# Fitting a helical minibinder to an ArnR1-like winged helix domain

A surface of methionine, leucine and aromatic side chains, interspersed with charges, poses a chemical problem: a binder has to cover the greasy parts without stranding polar groups away from water. Here that surface belonged to an ArnR1-like winged helix-turn-helix domain-containing protein from Sulfurihydrogenibium sp., and the binder had 83 residues. All structures and outcomes below were predicted by a model rather than measured, and real binding may differ.

Target sequence: MKSNIQVEAVKSKVLRGMILDYLYFISPKAVNENIIIKLFIGFYKQEEIIRALFYLADKGYIRVIHDKPKFEYQITAKGIDLLFGDIEDKGVFTERLLYGKH

Starting binder: DDDDDDDDDSEEEIERRKALREIRKEWKALLKKTVPIARAASSSSDDDDDDDSSSSSSSLLKKIQKKLSKILKRYLQVQLAAV

Co-folded model of the target and the binder:
Amino acid sequence: MKSNIQVEAVKSKVLRGMILDYLYFISPKAVNENIIIKLFIGFYKQEEIIRALFYLADKGYIRVIHDKPKFEYQITAKGIDLLFGDIEDKGVFTERLLYGKH
Amino acid sequence: DDDDDDDDDSEEEIERRKALREIRKEWKALLKKTVPIARAASSSSDDDDDDDSSSSSSSLLKKIQKKLSKILKRYLQVQLAAV
Repeated sequence: MKSNIQVEAVKSKVLRGMILDYLYFISPKAVNENIIIKLFIGFYKQEEIIRALFYLADKGYIRVIHDKPKFEYQITAKGIDLLFGDIEDKGVFTERLLYGKH
Repeated sequence: DDDDDDDDDSEEEIERRKALREIRKEWKALLKKTVPIARAASSSSDDDDDDDSSSSSSSLLKKIQKKLSKILKRYLQVQLAAV
């Protein structure tokens, strides 16, 4: 029933939300890019994971720490606001997996 | 106030909420298991000690990865059904 484009959009929104949840759980500590890739590579391709990270960074929900040889990522206050429902973004499914308040 | 609209919900919506609650529980438990892996990545700066990649950390990561894939399959199906 759903088109391939719709399925890929939903998969992307799911990934964005799950990465954000994970970064919040580890917060305030930054998380190495390789760890994030290894967690999701069983279901997503590497380029999809990297694209999701840049999407979240471009929107301001995470920050990139790149003054070291490896990229690390850290959730921002805006990203926390998104997780808690204070901001709505149709491109990120936050379904409140960790914080399921009504 | 907090009286929800459960009286109007179909059996499918009730099952969807139950599935999401279970997914949430499994995801939280899985996140707790990732803490040692994130700490190890932070502390293993250029040492020769492979993180026991063939035995302890690598095995845990594979188990987490498999469980996450199952969670993601269920979550994706729930989200696709809602669209």

The binder's second helix ran past target M18, Y22, F25, L97 and L98. Its third covered the target from V7 to M18 and from K38 to Y44. Each round edited the running best, initially the starting binder, and was compared with it.

## Along the third helix and across to the second

Round 1 changed K to F at position 73, where the lysine had only grazed target F43. Computed binding stayed about level, and the edit was not kept. The new ring did rest against F43, but an added contact need not bring a gain.

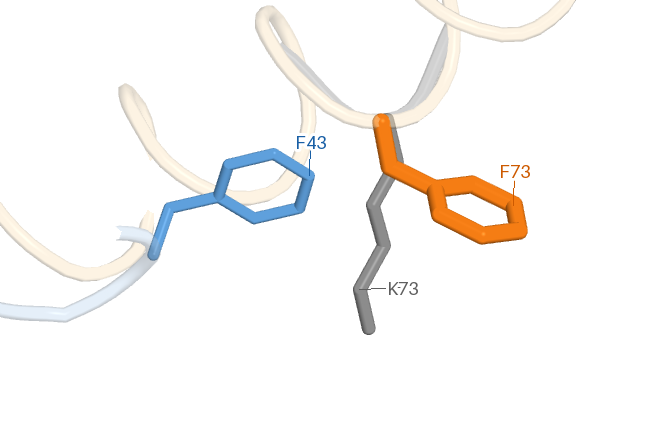
K to F at position 73 beside target F43, with the old side chain gray, the new one orange and target residues blue. In every panel, a dashed line is a polar contact in that particular model; the text follows the consensus of the predictions, so the two can differ.

Round 2 tried Q to I at position 65. The glutamine had hydrogen-bonded to the backbone of target K38 and lain against G42. With computed binding much the same, the running best stood. Isoleucine packed against target K38 and L39, perhaps making up for the hydrogen bond with nonpolar contact.

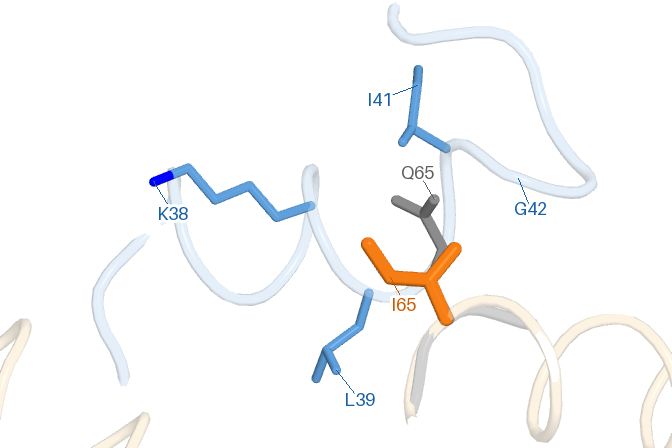
Q to I at position 65, with target K38, L39, I41 and G42.

Round 3 combined R to Q at position 24, I to P at position 37 and L to F at position 72. The arginine had leaned on target L97, the isoleucine had brushed I35, and the leucine had sat among M18, F40, F43 and Y44. Computed binding went down sharply, and the edits were dropped. Binder Q24 hydrogen-bonded to the target backbone at R96 through L98, P37 skimmed target K29, and F72 exchanged target F40 for V14. Elsewhere, binder T34, Q65 and L76 lost packing. Proline may have distorted the second helix, or the ring may have crowded its pocket.

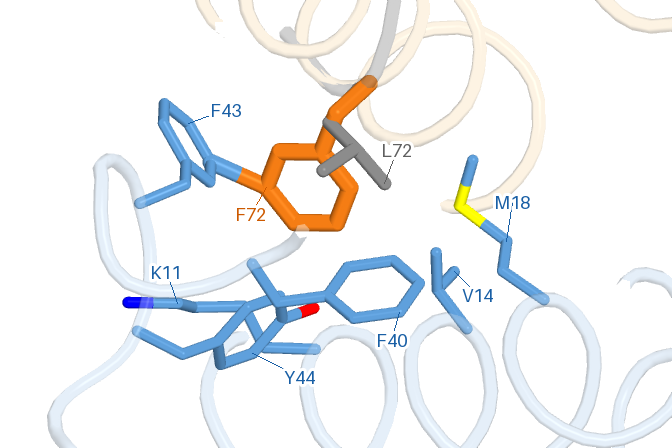
L to F at position 72 among target V14, M18, F40, F43 and Y44.

In round 4 the edit was L to F at position 68, which lay on target L39 and F40. It made little difference to computed binding and was set aside. Phenylalanine kept the same partners, with small shifts in packing elsewhere, suggesting that this spot had room for a ring but no need of one.

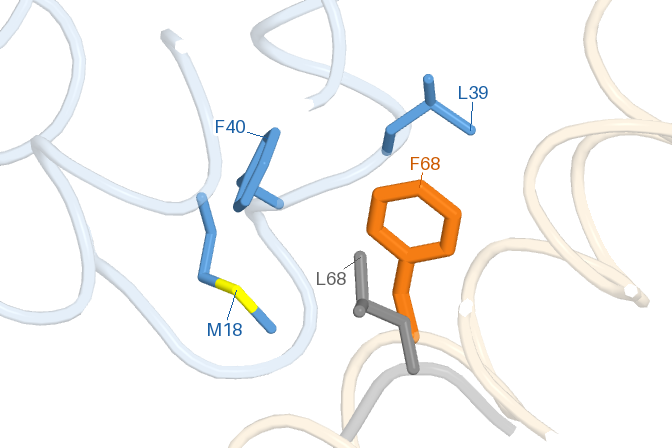
L to F at position 68, with target M18, L39 and F40.

Round 5 changed K to R at position 32, a second-helix residue just within reach of target F25. Computed binding held steady, and lysine stayed. Arginine settled against F25, possibly too near the rim of the interface to matter.

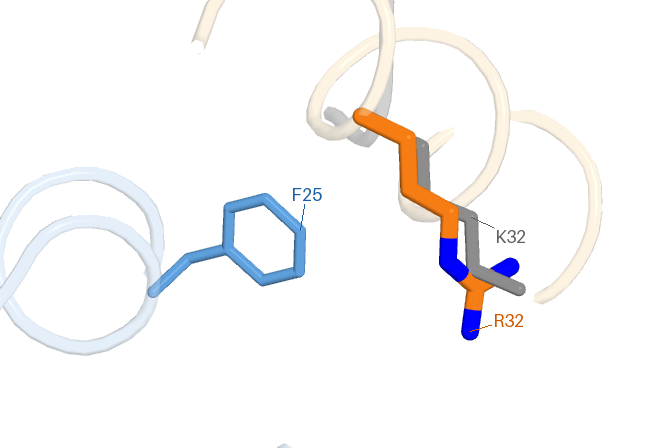
K to R at position 32 next to target F25.

## Around target M18 and out to the binder's tip

Round 6 brought I to V at position 37, L to W at position 72 and Y to I at position 75. Binder I37 had minimal contact with target I35, L72 occupied the pocket lined by M18 and aromatic rings, and Y75 covered target V14, M18, E95 and L97. A large fall in computed binding ruled the set out. The model could not place the binder reliably, leaving no new contacts to inspect. Oversizing one core side chain while shrinking its neighbour plausibly spoiled the fit.

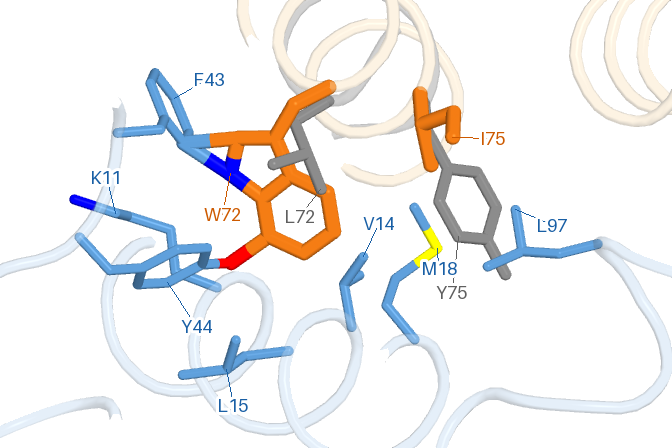
L to W at position 72 and Y to I at position 75, with target V14, M18, F43, Y44 and L97.

Round 7 made W to F at position 27, R to D at position 39 and Q to D at position 65. The tryptophan had spanned target M18, Y22, L97 and L98, the arginine had scarcely met K29, and the glutamine had bonded to the K38 backbone. Computed binding went down, so none was retained. Binder F27 reached only target M18 and D21. D39 formed a salt bridge with target K29, while D65 touched target L39 and bonded to the G42 backbone. Losing the broad indole surface may have outweighed the new charge pair, though the edits were not tested separately.

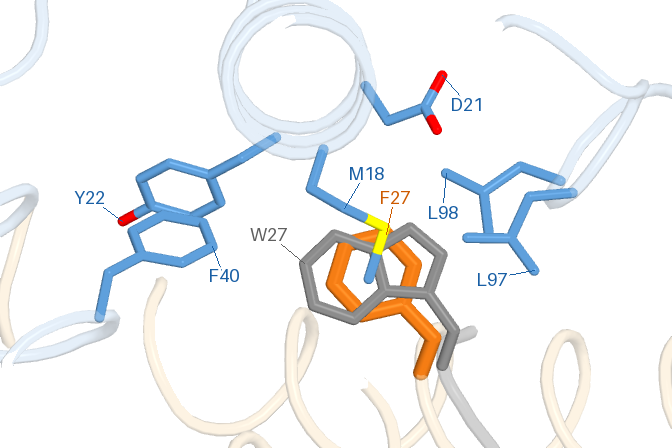
W to F at position 27 amid target M18, D21, Y22, L97 and L98.

Round 8 changed V to D at position 83, the binder's terminal residue, which hovered near target K2 and V10. Computed binding was essentially unmoved, and valine remained. Aspartate was just as loosely engaged, so its charge probably stayed in water.

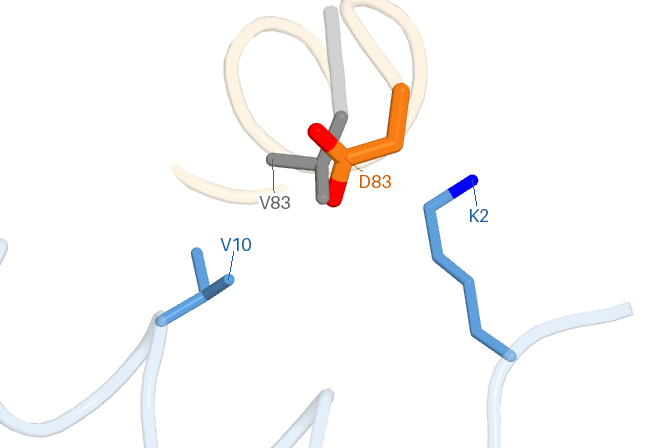
V to D at position 83 near target K2 and V10.

Round 9 joined I to M at position 23, L to M at position 72 and V to A at position 83. The leucine had filled its pocket, whereas the isoleucine had only skirted target L97, and the valine K2 and V10. The result was lower computed binding, and the running best was unchanged. Binder M72 kept the leucine's partners, M23 found no lasting contact, and A83 grazed target K2. Binder Q65 traded its bond to target K38 for packing on L39, and Q79 slipped off target F93. Flexible methionine may have seated the helix less well, but the contacts did not single out a cause.

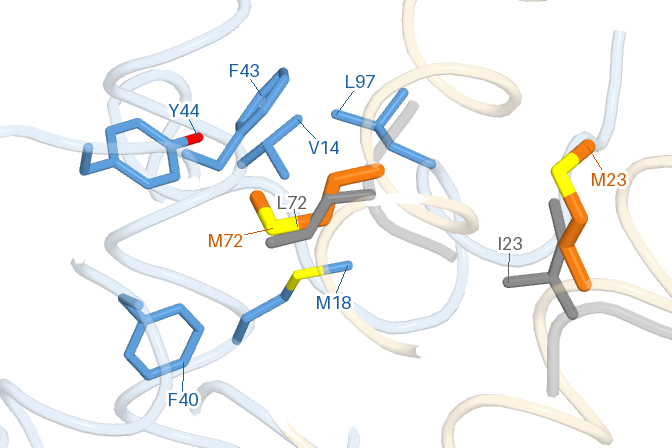
L to M at position 72 and I to M at position 23, with target M18, F40, F43, Y44 and L97.

## The target's L97 loop and L39 patch

Round 10 introduced R to K at position 24, Q to L at position 65 and S to I at position 69. The arginine had rested on target L97, the glutamine had met K38 and G42, and the serine had lightly touched G42 and F43. Computed binding dropped steeply, and the edits were discarded. No dependable arrangement of the complex emerged, so the reason remained unclear. Losing the glutamine's hydrogen bond seemed insufficient, since isoleucine had been tolerated there.

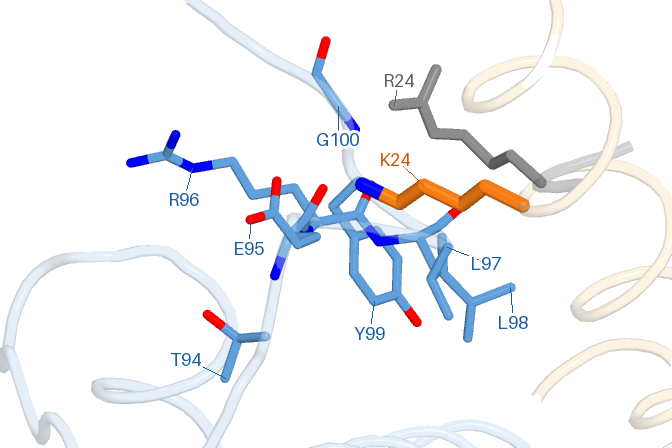
R to K at position 24, laid onto the earlier design's pose, beside target T94 through G100.

Round 11 tested I to V at position 23, on the fringe of target L97. No appreciable change in computed binding followed, and isoleucine was retained. Valine made no persistent contact, although binder R24 gained a hydrogen bond to the backbone of target L98. The trimmed methyl group had apparently contributed little.

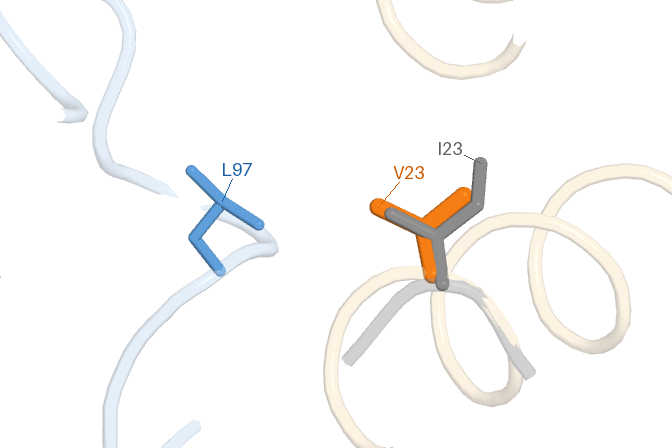
I to V at position 23 near target L97.

Round 12 comprised R to K at position 21, T to S at position 34 and Q to F at position 79. The arginine had no regular partner, the threonine lay on target Y22, and the glutamine touched F93 and hydrogen-bonded to E95. Computed binding declined, and the set was left behind. Binder K21 remained free, S34 still met target Y22, and F79 packed against target V14, F93 and L98. The lost bond to E95 could have been responsible, as could serine's weaker packing.

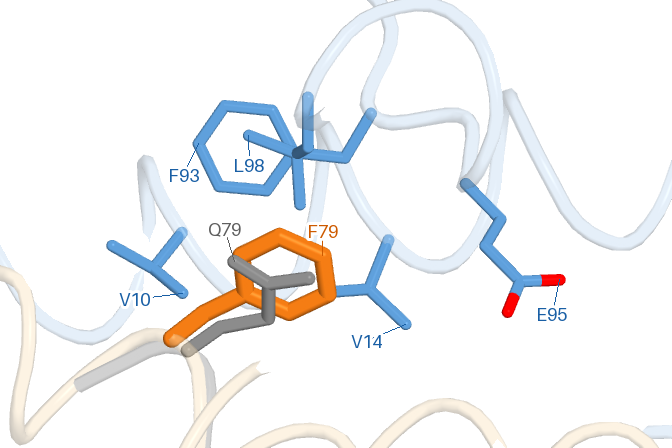
Q to F at position 79, with target V14, F93, E95 and L98.

Round 13 made R to I at position 24, Q to Y at position 65 and L to R at position 68. The original residues had contacted, in turn, target L97, the K38 and G42 pair, and the L39 and F40 patch. Computed binding fell far below the running best, which stayed in place. The binder's position was too uncertain to assign contacts. A charged arginine on that greasy patch was a likely culprit, though not an isolated one.

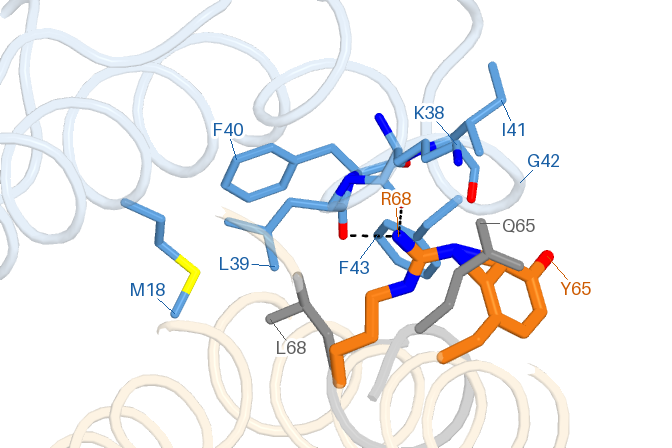
L to R at position 68 and Q to Y at position 65, with target M18 and K38 through F43.

Round 14 combined I to K at position 23, I to K at position 64 and L to I at position 68. The isoleucines had brushed target L97 and L39 respectively, and the leucine had covered L39 and F40. These edits sent computed binding far down and were rejected. Again the model settled on no trustworthy complex. The lysines may have put charge too close to nonpolar surfaces, or the beta-branched isoleucine may have fitted poorly where leucine and phenylalanine both could sit.

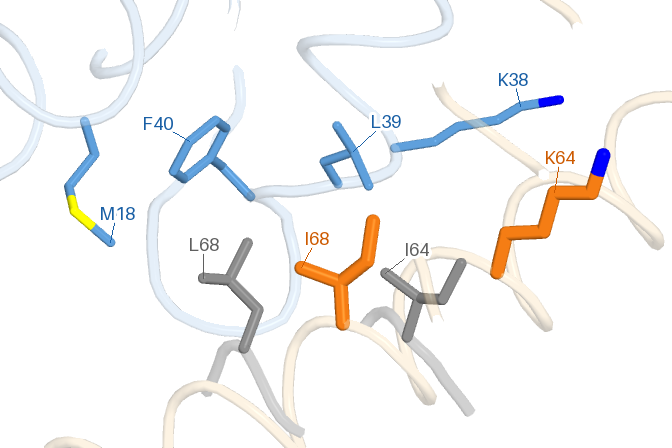
L to I at position 68 and I to K at position 64, laid onto the earlier design's pose, with target M18, K38, L39 and F40.

## The target face from V10 to I26

Round 15 changed L to Q at position 31, where leucine had packed against target Y22, F25 and L98. Computed binding went up, and this design became the running best. Glutamine gave up L98 but stayed against both rings and hydrogen-bonded to target D21. Its methylenes probably preserved enough packing while its amide satisfied a carboxylate, which leucine could not do. The gain came despite binder R39 drawing near the similarly charged target K29.

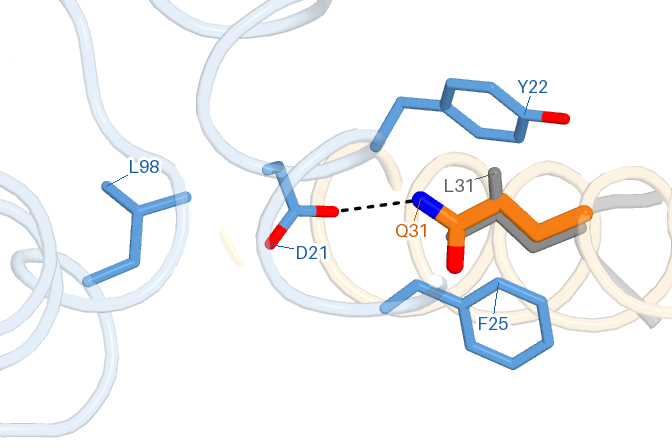
L to Q at position 31, with target D21, Y22, F25 and L98.

Round 16 added K to R at position 18, K to R at position 28 and L to V at position 76. Neither lysine held a stable contact in the running best, although K28 had touched target L98 at the start. The leucine lay on target V10, K11 and F43. Computed binding rose, and all three edits were carried forward with Q31. Binder R18 stayed clear of the target, R28 lay against target F25, and V76 met target K11, V14 and F43. Binder W27 also reached target F40, while Q65 lost its bond to target K38 and Y75 left target E95. Arginine against a ring, or closer seating around the smaller valine, might explain the gain, but neither was tested alone.

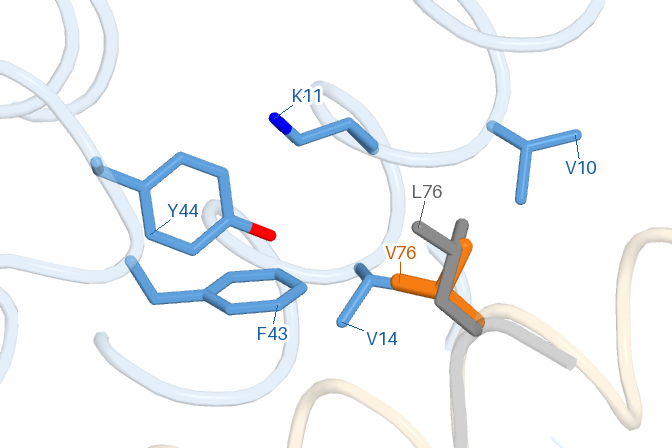
L to V at position 76 among target V10, K11, V14, F43 and Y44.

Round 17 tried V to L at position 35, A to P at position 41 and S to V at position 44. The valine had skimmed target F25 and I26, the alanine had rested on target I35, and the serine had no consistent partner. Computed binding came out about even, so the edits were not adopted. Binder L35 packed against target F25, while P41 and V44 held no lasting contact. Binder Q65 and S69 gained bonds to the target backbone, and K73 lost packing on target F43. Small gains and losses may have cancelled.

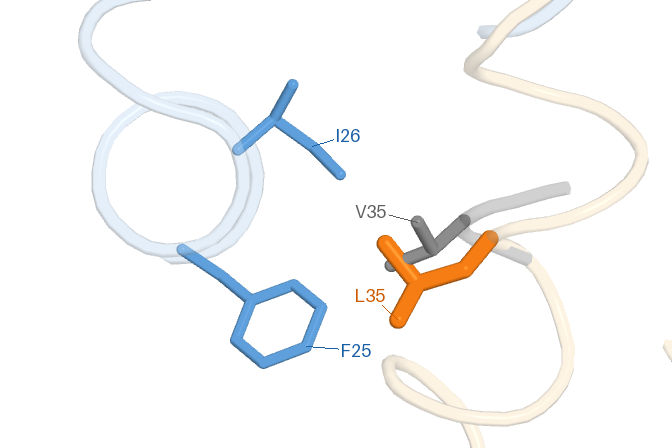
V to L at position 35 beside target F25 and I26.

## The interface as a whole

The best design came from round 16, with computed binding far above that of the start. It carried K to R at position 18, K to R at position 28, L to Q at position 31 and L to V at position 76, and its interface was confidently predicted.

Final binder: DDDDDDDDDSEEEIERRRALREIRKEWRALQKKTVPIARAASSSSDDDDDDDSSSSSSSLLKKIQKKLSKILKRYVQVQLAAV

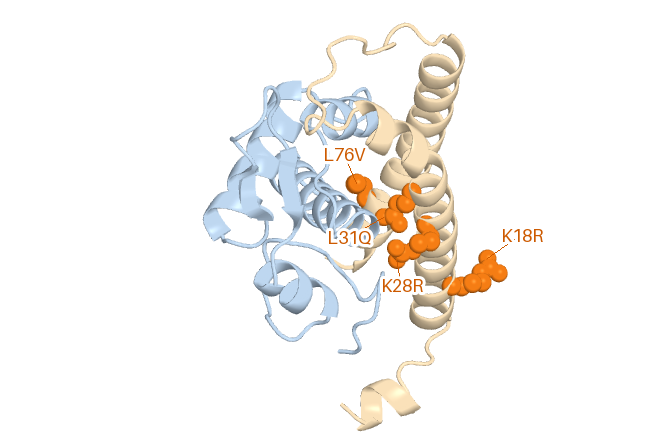
The whole final complex, with the target pale blue, the binder pale orange and side chains that differ from the start as orange spheres.

The predictions favored a nonpolar core on the binder's third helix. That meant leucine or phenylalanine at 68 over target L39 and F40, leucine at 72 in the aromatic pocket, tyrosine at 75 across target V14, M18 and L97, and aliphatic residues at 76 and 80. On the second helix they favored a broad tryptophan at 27 and, most clearly, glutamine at 31, which could both pack against the target's rings and bond to its D21. The best model also had binder R16 paired with target E95, R24 on target L97, R28 on target F25, T34 on target Y22 and Q79 on target F93, though their separate contributions were untested.

Extra packing at binder positions 32 and 73 brought no predicted benefit. The modelled losses argued against replacing L72, shrinking W27 or Y75, putting positive charge at 64 or 68, or placing proline at 37, with the caution that each of these came bundled with other edits.